# Recognizing the helical face of ribosomal protein uL22

A glutamate stands out from one helix of uL22, a protein of the large ribosomal subunit in Mycoplasmataceae, offering a negative charge beside a stretch of small, mostly nonpolar side chains. The binder facing it is a nanobody. All structures and outcomes here come from computation, so each statement about binding reflects a calculation and not a measurement.

Target sequence: MEAKALAKNIRISSQKANLVCELIRYKTVDQAFSILDTSNKKAASLLKKVLNAAVANATENHGMLNEDLVIIKAVANEGPTIKRYRPRAKGRVDQKLKRTSHLEIVLSDDFNKKEKKITKKSKEITNGTKS

Starting nanobody: DVQLVESGGGLVQPGGSLRLSCAASGDLSRLVSMGWYRQAPGKQRELVATIPSPDMTNYADSVKGRFTISRDNAKNTVYLQMNSLRPEDTAVYYCNALVLRRGGRIERYWGQGTLVTVSS

Computed backbone of the complex, before any changes:
Amino acid sequence: MEAKALAKNIRISSQKANLVCELIRYKTVDQAFSILDTSNKKAASLLKKVLNAAVANATENHGMLNEDLVIIKAVANEGPTIKRYRPRAKGRVDQKLKRTSHLEIVLSDDFNKKEKKITKKSKEITNGTKS
Amino acid sequence: DVQLVESGGGLVQPGGSLRLSCAASGDLSRLVSMGWYRQAPGKQRELVATIPSPDMTNYADSVKGRFTISRDNAKNTVYLQMNSLRPEDTAVYYCNALVLRRGGRIERYWGQGTLVTVSS
Repeated sequence: MEAKALAKNIRISSQKANLVCELIRYKTVDQAFSILDTSNKKAASLLKKVLNAAVANATENHGMLNEDLVIIKAVANEGPTIKRYRPRAKGRVDQKLKRTSHLEIVLSDDFNKKEKKITKKSKEITNGTKS
Repeated sequence: DVQLVESGGGLVQPGGSLRLSCAASGDLSRLVSMGWYRQAPGKQRELVATIPSPDMTNYADSVKGRFTISRDNAKNTVYLQMNSLRPEDTAVYYCNALVLRRGGRIERYWGQGTLVTVSS
């Protein structure tokens, strides 16, 4: 099962956002929130909002309440650049470029099954790794 | 543990408005989302609205455009402004909170519910 959240036209450059996306990619939701909570970056607060929305979607629309939710996708794609102009003396204007990004987070409840063929339904006793 | 205290329910005429409030207290160290569900007599509990952050909201199609969810993070309080109320909105409204605990477990907490009756 996968659940996603997408925030479009967020006022941050994709380069800055992707640096934080790399920190949380393939982390559990718990680990990712810890990383985002301790970061001072603007992208961290923006991605935390997207992660909250993805978790809410996972629980409300997909019933994904287990503790193995993993971020399988975290990416910032370039959005439109917003041009702003400020009037200056003698008829001149300053052009300001405001980069935007589309922030996407996808969660999975079976990532460990795909990567290591490990099931979360090991009954919480053992994972059966001995031989 | 988390406690949710709802208020604002009551009797209102069709076309009227109500504002529900839900204050959260207790261990809120990682409150992921708050929201409202409702359950009409003889029906299953259904999602009404969620607010995982102040500027990211979701609504059931049946209430979109009429209900507005908002959040006061300083008070850990969520509000549901219900406008243009209809008889089919009559239900017990439950506040809901999602909390992420250490180890990654998502816990769901419910309030006691507040009755909203829309009737002439």

Residues are numbered sequentially along each chain, without an antibody numbering scheme. The glutamate is target Glu60. In the starting model it forms a salt bridge with Arg108 of the binder's CDR3 loop and a hydrogen bond with framework Tyr37, while binder Leu47 and Thr50 lie against it. CDR2 follows the same helix, covering target Lys49, Asn52, Ala53 and Ala56. CDR1 and CDR3 meet at target Phe33 on a neighboring helix, flanked by the acidic Asp30 and Asp37.

Each design is made from the current lead, the best sequence so far, which at first is the starting nanobody.

## Design 1

With Arg30Tyr + Gly104Lys + Arg108His, predicted affinity falls. In the current lead, CDR1 Arg30 rests on target Phe33 and pairs with Asp37, while binder Arg108 pairs with Glu60. Neither tyrosine nor a mostly neutral histidine replaces arginine's charge, so lost salt bridges are a plausible cause, although the variant cannot be placed reliably on the target.

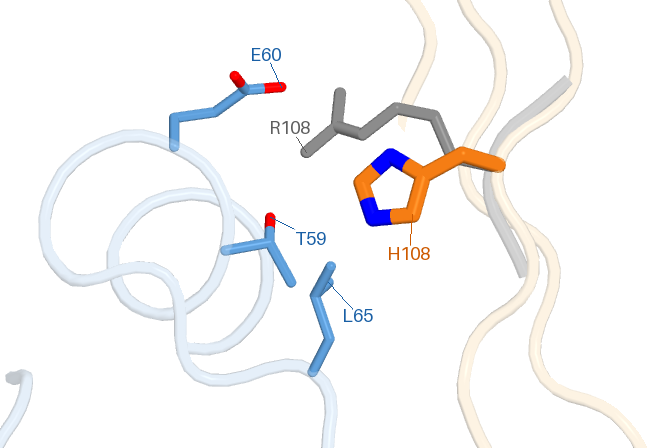
Arg108His is overlaid on the earlier pose near target Thr59, Glu60 and Leu65, with the old side chain gray, the new one orange and target residues blue. The close-ups each come from a single predicted structure, whose polar contacts are dashed; the text counts only contacts that most of the models share.

## Design 2

Arg30Lys + Gly104Arg also lowers predicted affinity. Lysine keeps the charge facing target Asp37, and arginine adds one where CDR3 skims target Asp30 and Glu67. Despite these matching charges, no dependable pose emerges. The site may prefer arginine's flat end against Phe33, or the loop may need glycine's flexibility.

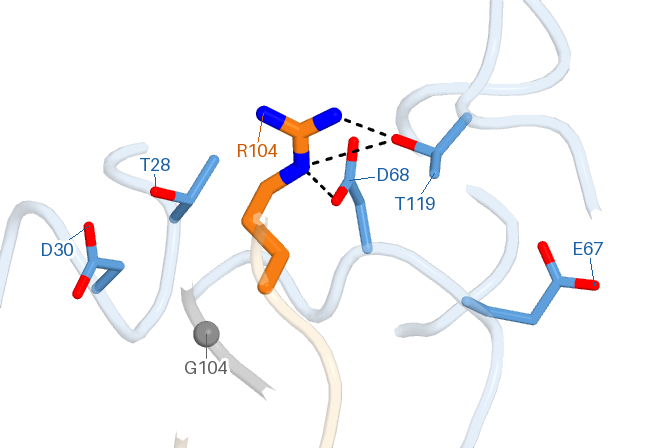
Gly104Arg is shown with target Thr28, Asp30, Glu67 and Asp68.

## Design 3

For Val32Ile + Pro52Leu + Asp55Ser, predicted affinity falls. In the current lead, CDR1 Val32 fits against target Asn52 and Val55, and CDR2 Pro52 against Asn52, Ala53 and Ala56. Larger replacements may crowd this helix, and serine cannot reproduce binder Asp55's salt bridge to target Lys49. The new contacts are too uncertain to separate these explanations.

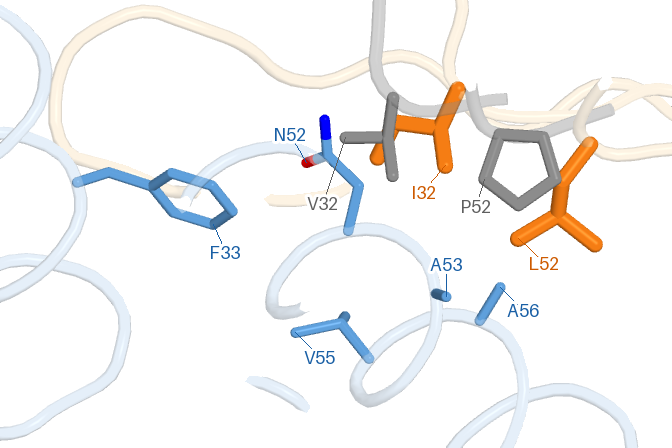
Pro52Leu and Val32Ile appear with target Phe33, Asn52, Ala53, Val55 and Ala56.

## Design 4

Val32Ala + Arg102Asp brings a fall in predicted affinity. Alanine offers less surface to target Asn52 and Val55. CDR3 Arg102 only grazes target Asp30, but an aspartate there could be repelled. Both ideas are inferences from the current lead, since the variant's position is unresolved.

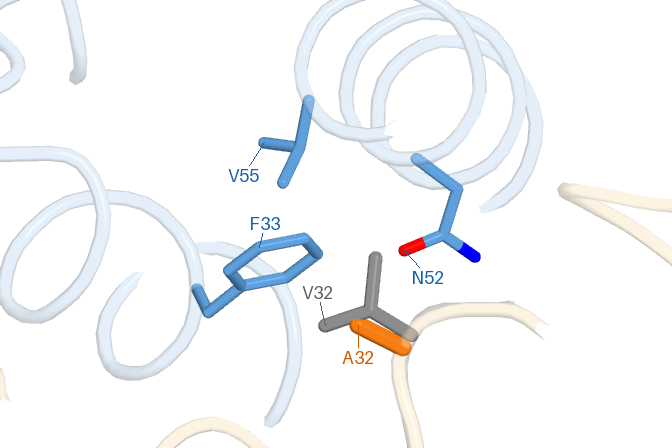
Val32Ala is laid onto the earlier pose beside target Phe33, Asn52 and Val55.

## Design 5

After Ser33Pro + Leu100Phe + Arg102Leu, predicted affinity is lower. Of the original residues, only CDR3 Leu100 makes substantial contact, lying against target Val29 and Phe33. A rigid ring may fit there less well, and proline could distort the end of CDR1, but there is no trustworthy model of the new interface.

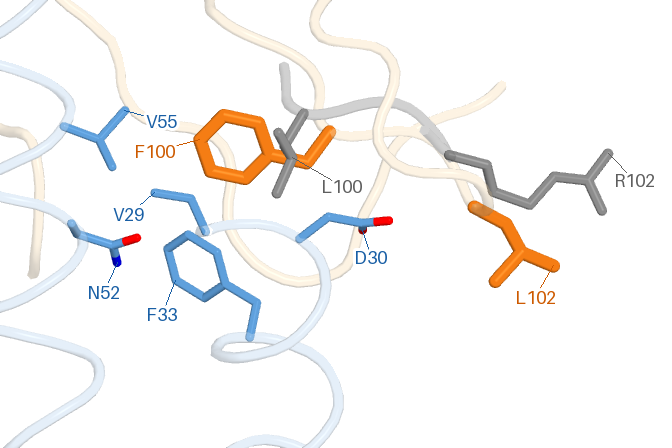
Leu100Phe and Arg102Leu are superimposed on the earlier pose near target Val29, Asp30 and Phe33.

## Design 6

Val32Thr + Pro52Tyr makes predicted affinity fall. Threonine resembles valine in shape but brings a hydroxyl to the contact with target Val55. Tyrosine is far bulkier than the proline that sits on target Ala53 and Ala56. The pose is uncertain, and either substitution might prevent a close approach to the helix.

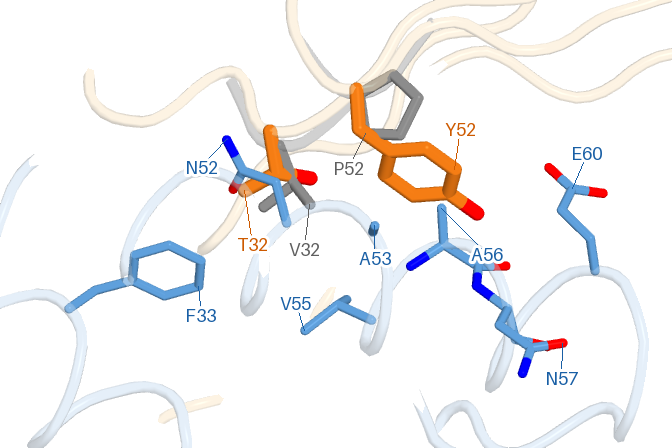
Pro52Tyr and Val32Thr are overlaid on the earlier pose with target Asn52, Ala53, Val55 and Ala56.

## Design 7

With Pro52Asp + Leu98Asn + Gly104Asn, predicted affinity drops. Binder Pro52 covers the target's alanines, and CDR3 Leu98 touches target Thr59. Burying polar groups in their place would probably cost hydration with little in return, though the variant has no well-defined pose in which to check this.

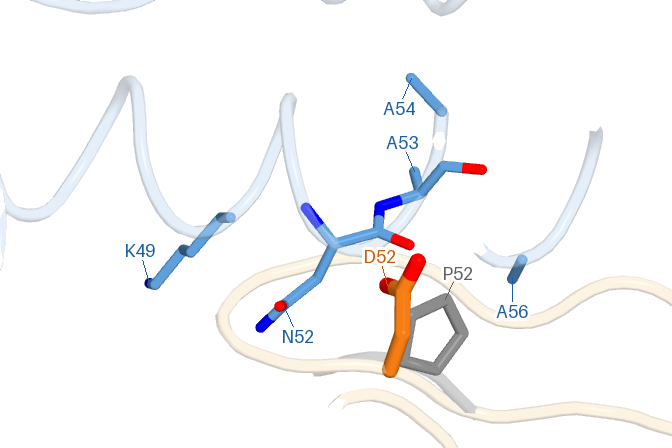
Pro52Asp is set on the earlier pose beside target Lys49, Asn52, Ala53 and Ala56.

## Design 8

Ser53Glu + Gly104Leu reduces predicted affinity. CDR2 Ser53 lies against target Lys49, so glutamate might seem a natural partner, but no reliable complex supports that pairing. The contacts leave the result unexplained. Every design that replaces binder Gly104 has lost ground, which hints at a role in shaping CDR3.

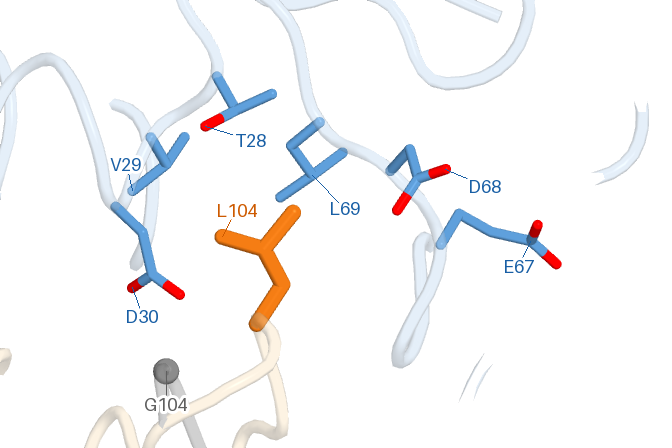
Gly104Leu is drawn with target Val29, Asp30, Glu67 and Leu69.

## Design 9

Under Arg30His + Leu100Ile + Arg102Lys, predicted affinity falls. Histidine is unlikely to keep binder Arg30's salt bridge to target Asp37, and isoleucine moves the branch point of the side chain that meets target Val29 and Phe33. The new arrangement is unclear, but these mild-looking changes may disturb Phe33's partners in both loops.

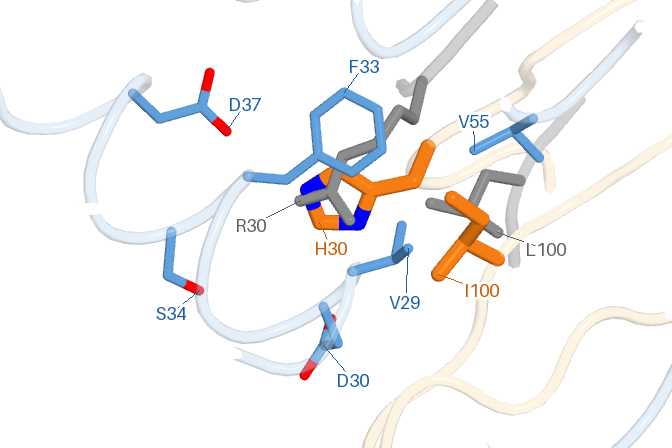
Leu100Ile and Arg30His are shown with target Val29, Phe33 and Asp37.

## Design 10

Leu100Tyr + Arg102Glu + Gly103Asp lowers predicted affinity, leaving the starting nanobody as the current lead. There, the backbone of binder Gly103 hydrogen-bonds to target Asp30. New carboxylates nearby could repel that aspartate, and tyrosine may be too large for Leu100's place. The variant's own contacts cannot be assigned with confidence.

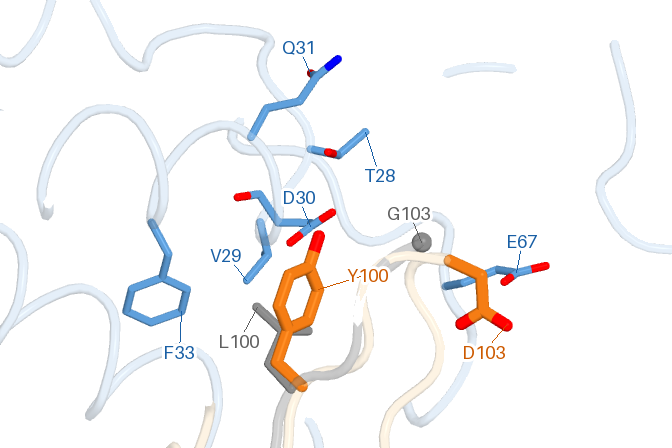
Leu100Tyr and Gly103Asp are laid onto the earlier pose near target Val29, Asp30, Phe33 and Glu67.

## Design 11

For Ser33Asn + Met56Val + Arg101His, predicted affinity declines. CDR2 Met56 reaches target Ala53, whereas binder Ser33 and Arg101 only brush the target. The shorter valine may fail to span that gap, though without a settled pose the cause remains open.

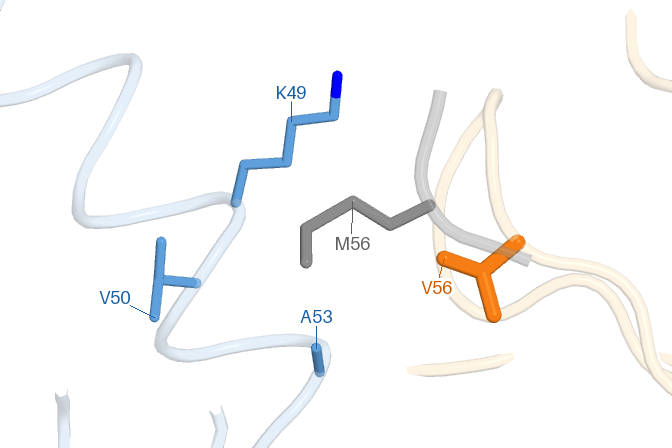
Met56Val appears with target Lys49, Val50 and Ala53.

## Design 12

With Ser53Asn + Gly103Asn + Ile106Leu, predicted affinity rises, and this design becomes the current lead. Binder Asn53 keeps serine's contact with target Lys49 and adds hydrogen bonds to that residue's backbone and to target Asn52. An amide, able both to donate and to accept, suits this polar patch. In CDR3, Leu106 lies against target Val55 and Leu69, a more hydrophobic setting than isoleucine's contact with Thr59. Asn103 gives up glycine's hydrogen bond to target Asp30 and finds no lasting partner.

The whole pose also shifts. Binder Leu98 gains contact with target Val55, Arg108 hydrogen-bonds to target Thr59, and Tyr37 loses its hold on Glu60. The gains appear to outweigh the losses, but no single substitution can take the credit.

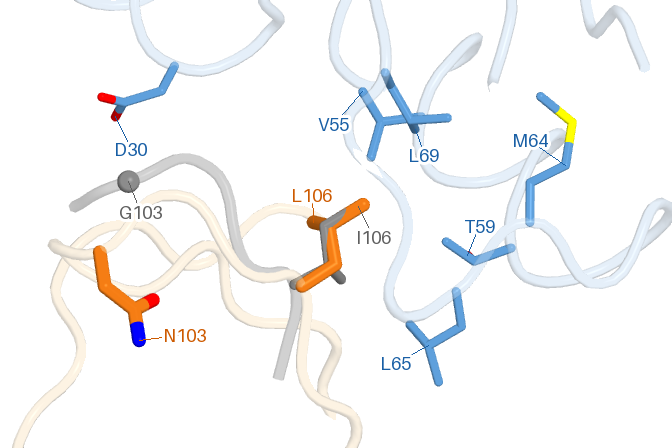
Ile106Leu and Gly103Asn are shown with target Asp30, Val55, Thr59 and Leu69.

## Design 13

Met56Phe + Arg108Asn raises predicted affinity, and both substitutions pass into the current lead. In the shifted pose, binder Met56 only skims target Ala7, Lys49 and Ala53. Phenylalanine settles against these residues and Val50, its broad ring spanning from the helix to a strand.

Binder Asn108, meanwhile, loses arginine's salt bridge to Glu60 and hydrogen bond to Thr59, making just a glancing contact with target Leu65. The ring's packing probably more than pays for this, although neither change is tested alone.

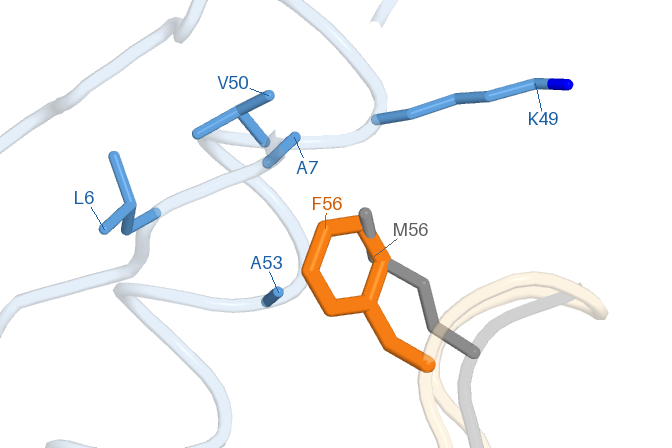
Met56Phe is drawn with target Leu6, Ala7, Lys49, Val50 and Ala53.

## Design 14

After Val32Tyr + Leu98Trp + Leu106Ile, predicted affinity falls steeply. All the original side chains converge on target Val55, so large aromatic rings probably overfill a space that is already occupied. Returning to isoleucine at binder position 106 may also alter the fit. No credible pose is available to locate a clash.

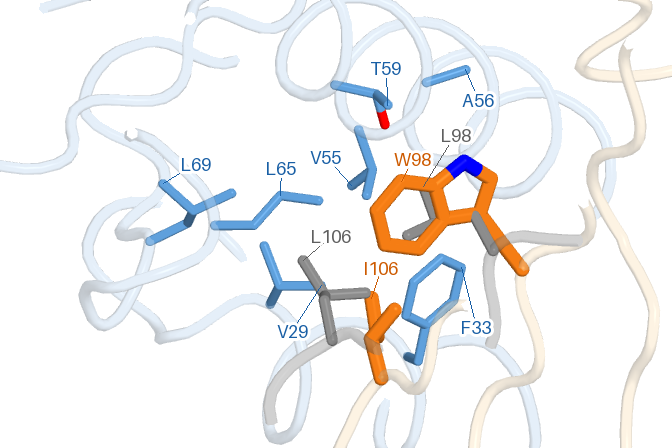
Leu106Ile and Leu98Trp are overlaid on the earlier pose with target Phe33, Val55, Thr59 and Leu69.

## Design 15

Arg30Ile + Asn58Tyr + Leu106Tyr causes a large fall in predicted affinity. Isoleucine cannot form a salt bridge with target Asp37, and CDR2 loses the Asn58 amide that hydrogen-bonds to target Asn57. Tyrosine at binder position 106 may also crowd target Val55. With the binding geometry undetermined, any of these could contribute.

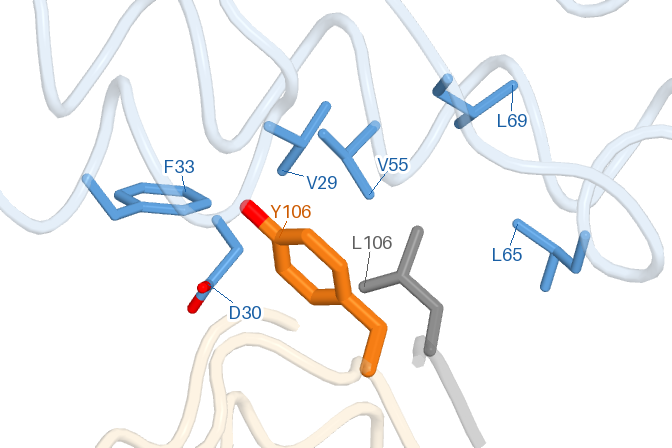
Leu106Tyr is superimposed on the earlier pose near target Val29, Val55, Leu65 and Leu69.

## Design 16

With Val32Arg + Asp55Arg + Leu106Ile, predicted affinity drops sharply. A long, charged side chain replaces the compact valine beside target Asn52 and Val55, and the leucine touching Val55 changes shape. Reversing binder Asp55's charge could also turn attraction to target Lys49 into repulsion. These readings rest on the old contacts, as the new ones are unreliable.

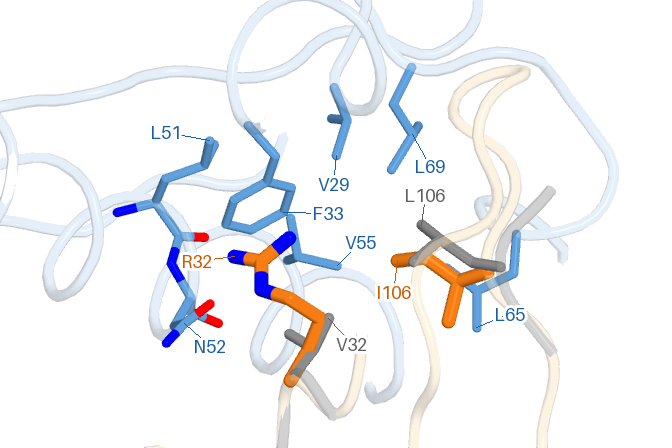
Val32Arg and Leu106Ile are set on the earlier pose beside target Phe33, Asn52, Val55 and Leu69.

## Design 17

Arg30Lys + Val32Phe sends predicted affinity far below that of the current lead. Lysine may engage target Phe33 and Asp37 less well than arginine, and phenylalanine may not fit against Asn52 and Val55. The variant has no convincing placement. Smaller, larger and more polar replacements for binder Val32 have all accompanied losses, suggesting a close shape requirement, though always alongside other substitutions.

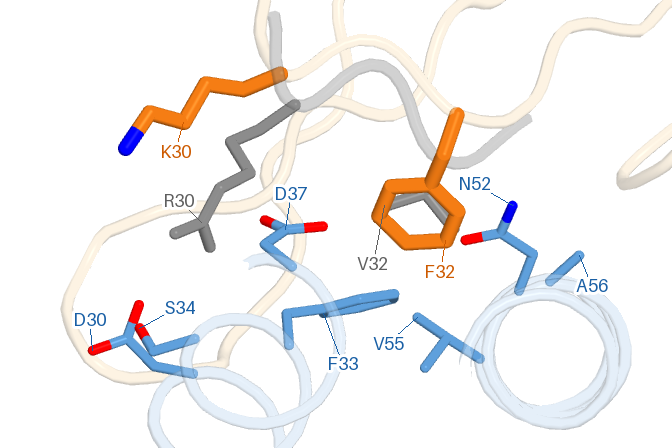
Val32Phe and Arg30Lys are laid onto the earlier pose with target Phe33, Asp37, Asn52 and Val55.

## Design 18

For Asn96Phe + Arg105Gln + Asn108Arg, predicted affinity rises greatly, and all three CDR3 substitutions enter the current lead. Binder Asn96 has no steady partner on the target, whereas Phe96 lies against Glu60. The restored Arg108 renews its salt bridge to Glu60 and rests on target Leu65, and framework Tyr37 regains both its hydrogen bond and its packing with the glutamate. Gln105 makes no lasting contact, where arginine only grazed target Asn66.

Enclosing Glu60 while satisfying its charge is the likely explanation, since polar interactions can strengthen when shielded from water. The separate contributions remain unknown.

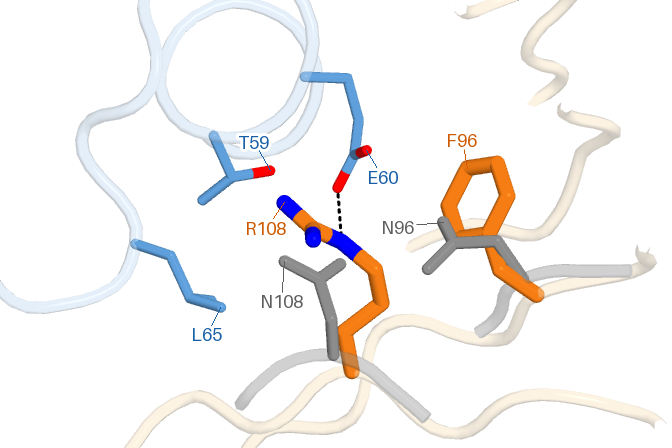
Asn108Arg and Asn96Phe are shown with target Thr59, Glu60 and Leu65.

## What the target asks of a binder

Design 18 is the best overall, with predicted affinity far above the start and a confidently modelled interface. It carries Ser53Asn + Met56Phe + Asn96Phe + Gly103Asn + Arg105Gln + Ile106Leu, with position 108 back to its original arginine.

Final nanobody: DVQLVESGGGLVQPGGSLRLSCAASGDLSRLVSMGWYRQAPGKQRELVATIPNPDFTNYADSVKGRFTISRDNAKNTVYLQMNSLRPEDTAVYYCFALVLRRNGQLERYWGQGTLVTVSS

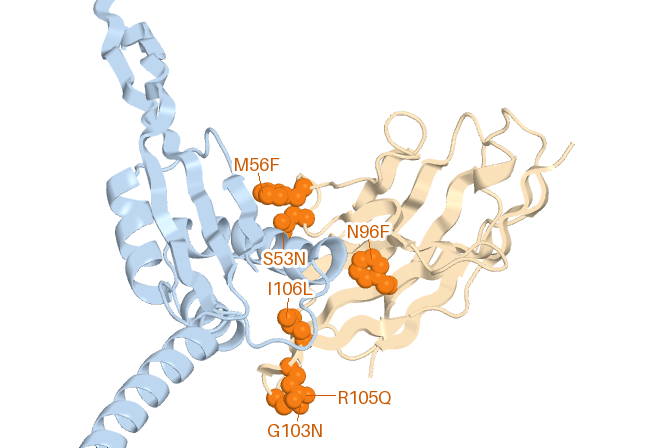
The final complex is shown with the target pale blue, the binder pale orange and the side chains that differ from the start as orange spheres.

The predictions favor a binder that surrounds target Glu60 with a positive charge from Arg108, a hydrogen bond from Tyr37 and packing from Leu47, Thr50 and Phe96. Along the same helix they favor a compact Pro52 over the alanines, a neutral amide at binder position 53 for target Lys49 and Asn52, and an aromatic ring at position 56 for target Ala7 and Ala53.

Around target Phe33 and Val55, the preference is for moderately sized aliphatic side chains, namely binder Val32, Leu98, Leu100 and Leu106, with Arg30 lying across Phe33 to reach Asp37. Binder Asn103 and Gln105 may simply be passengers, and Asp55's salt bridge is not among the final model's steady contacts.

The predictions disfavor designs that add bulk around target Val55, replace binder Arg30, Val32, Pro52 or Gly104, or put acidic residues near target Asp30. Because every design combines substitutions, these preferences are inferred from recurring patterns. Together they favor preserving the close-fitting center and placing aromatic rings where the existing side chain falls short of the target.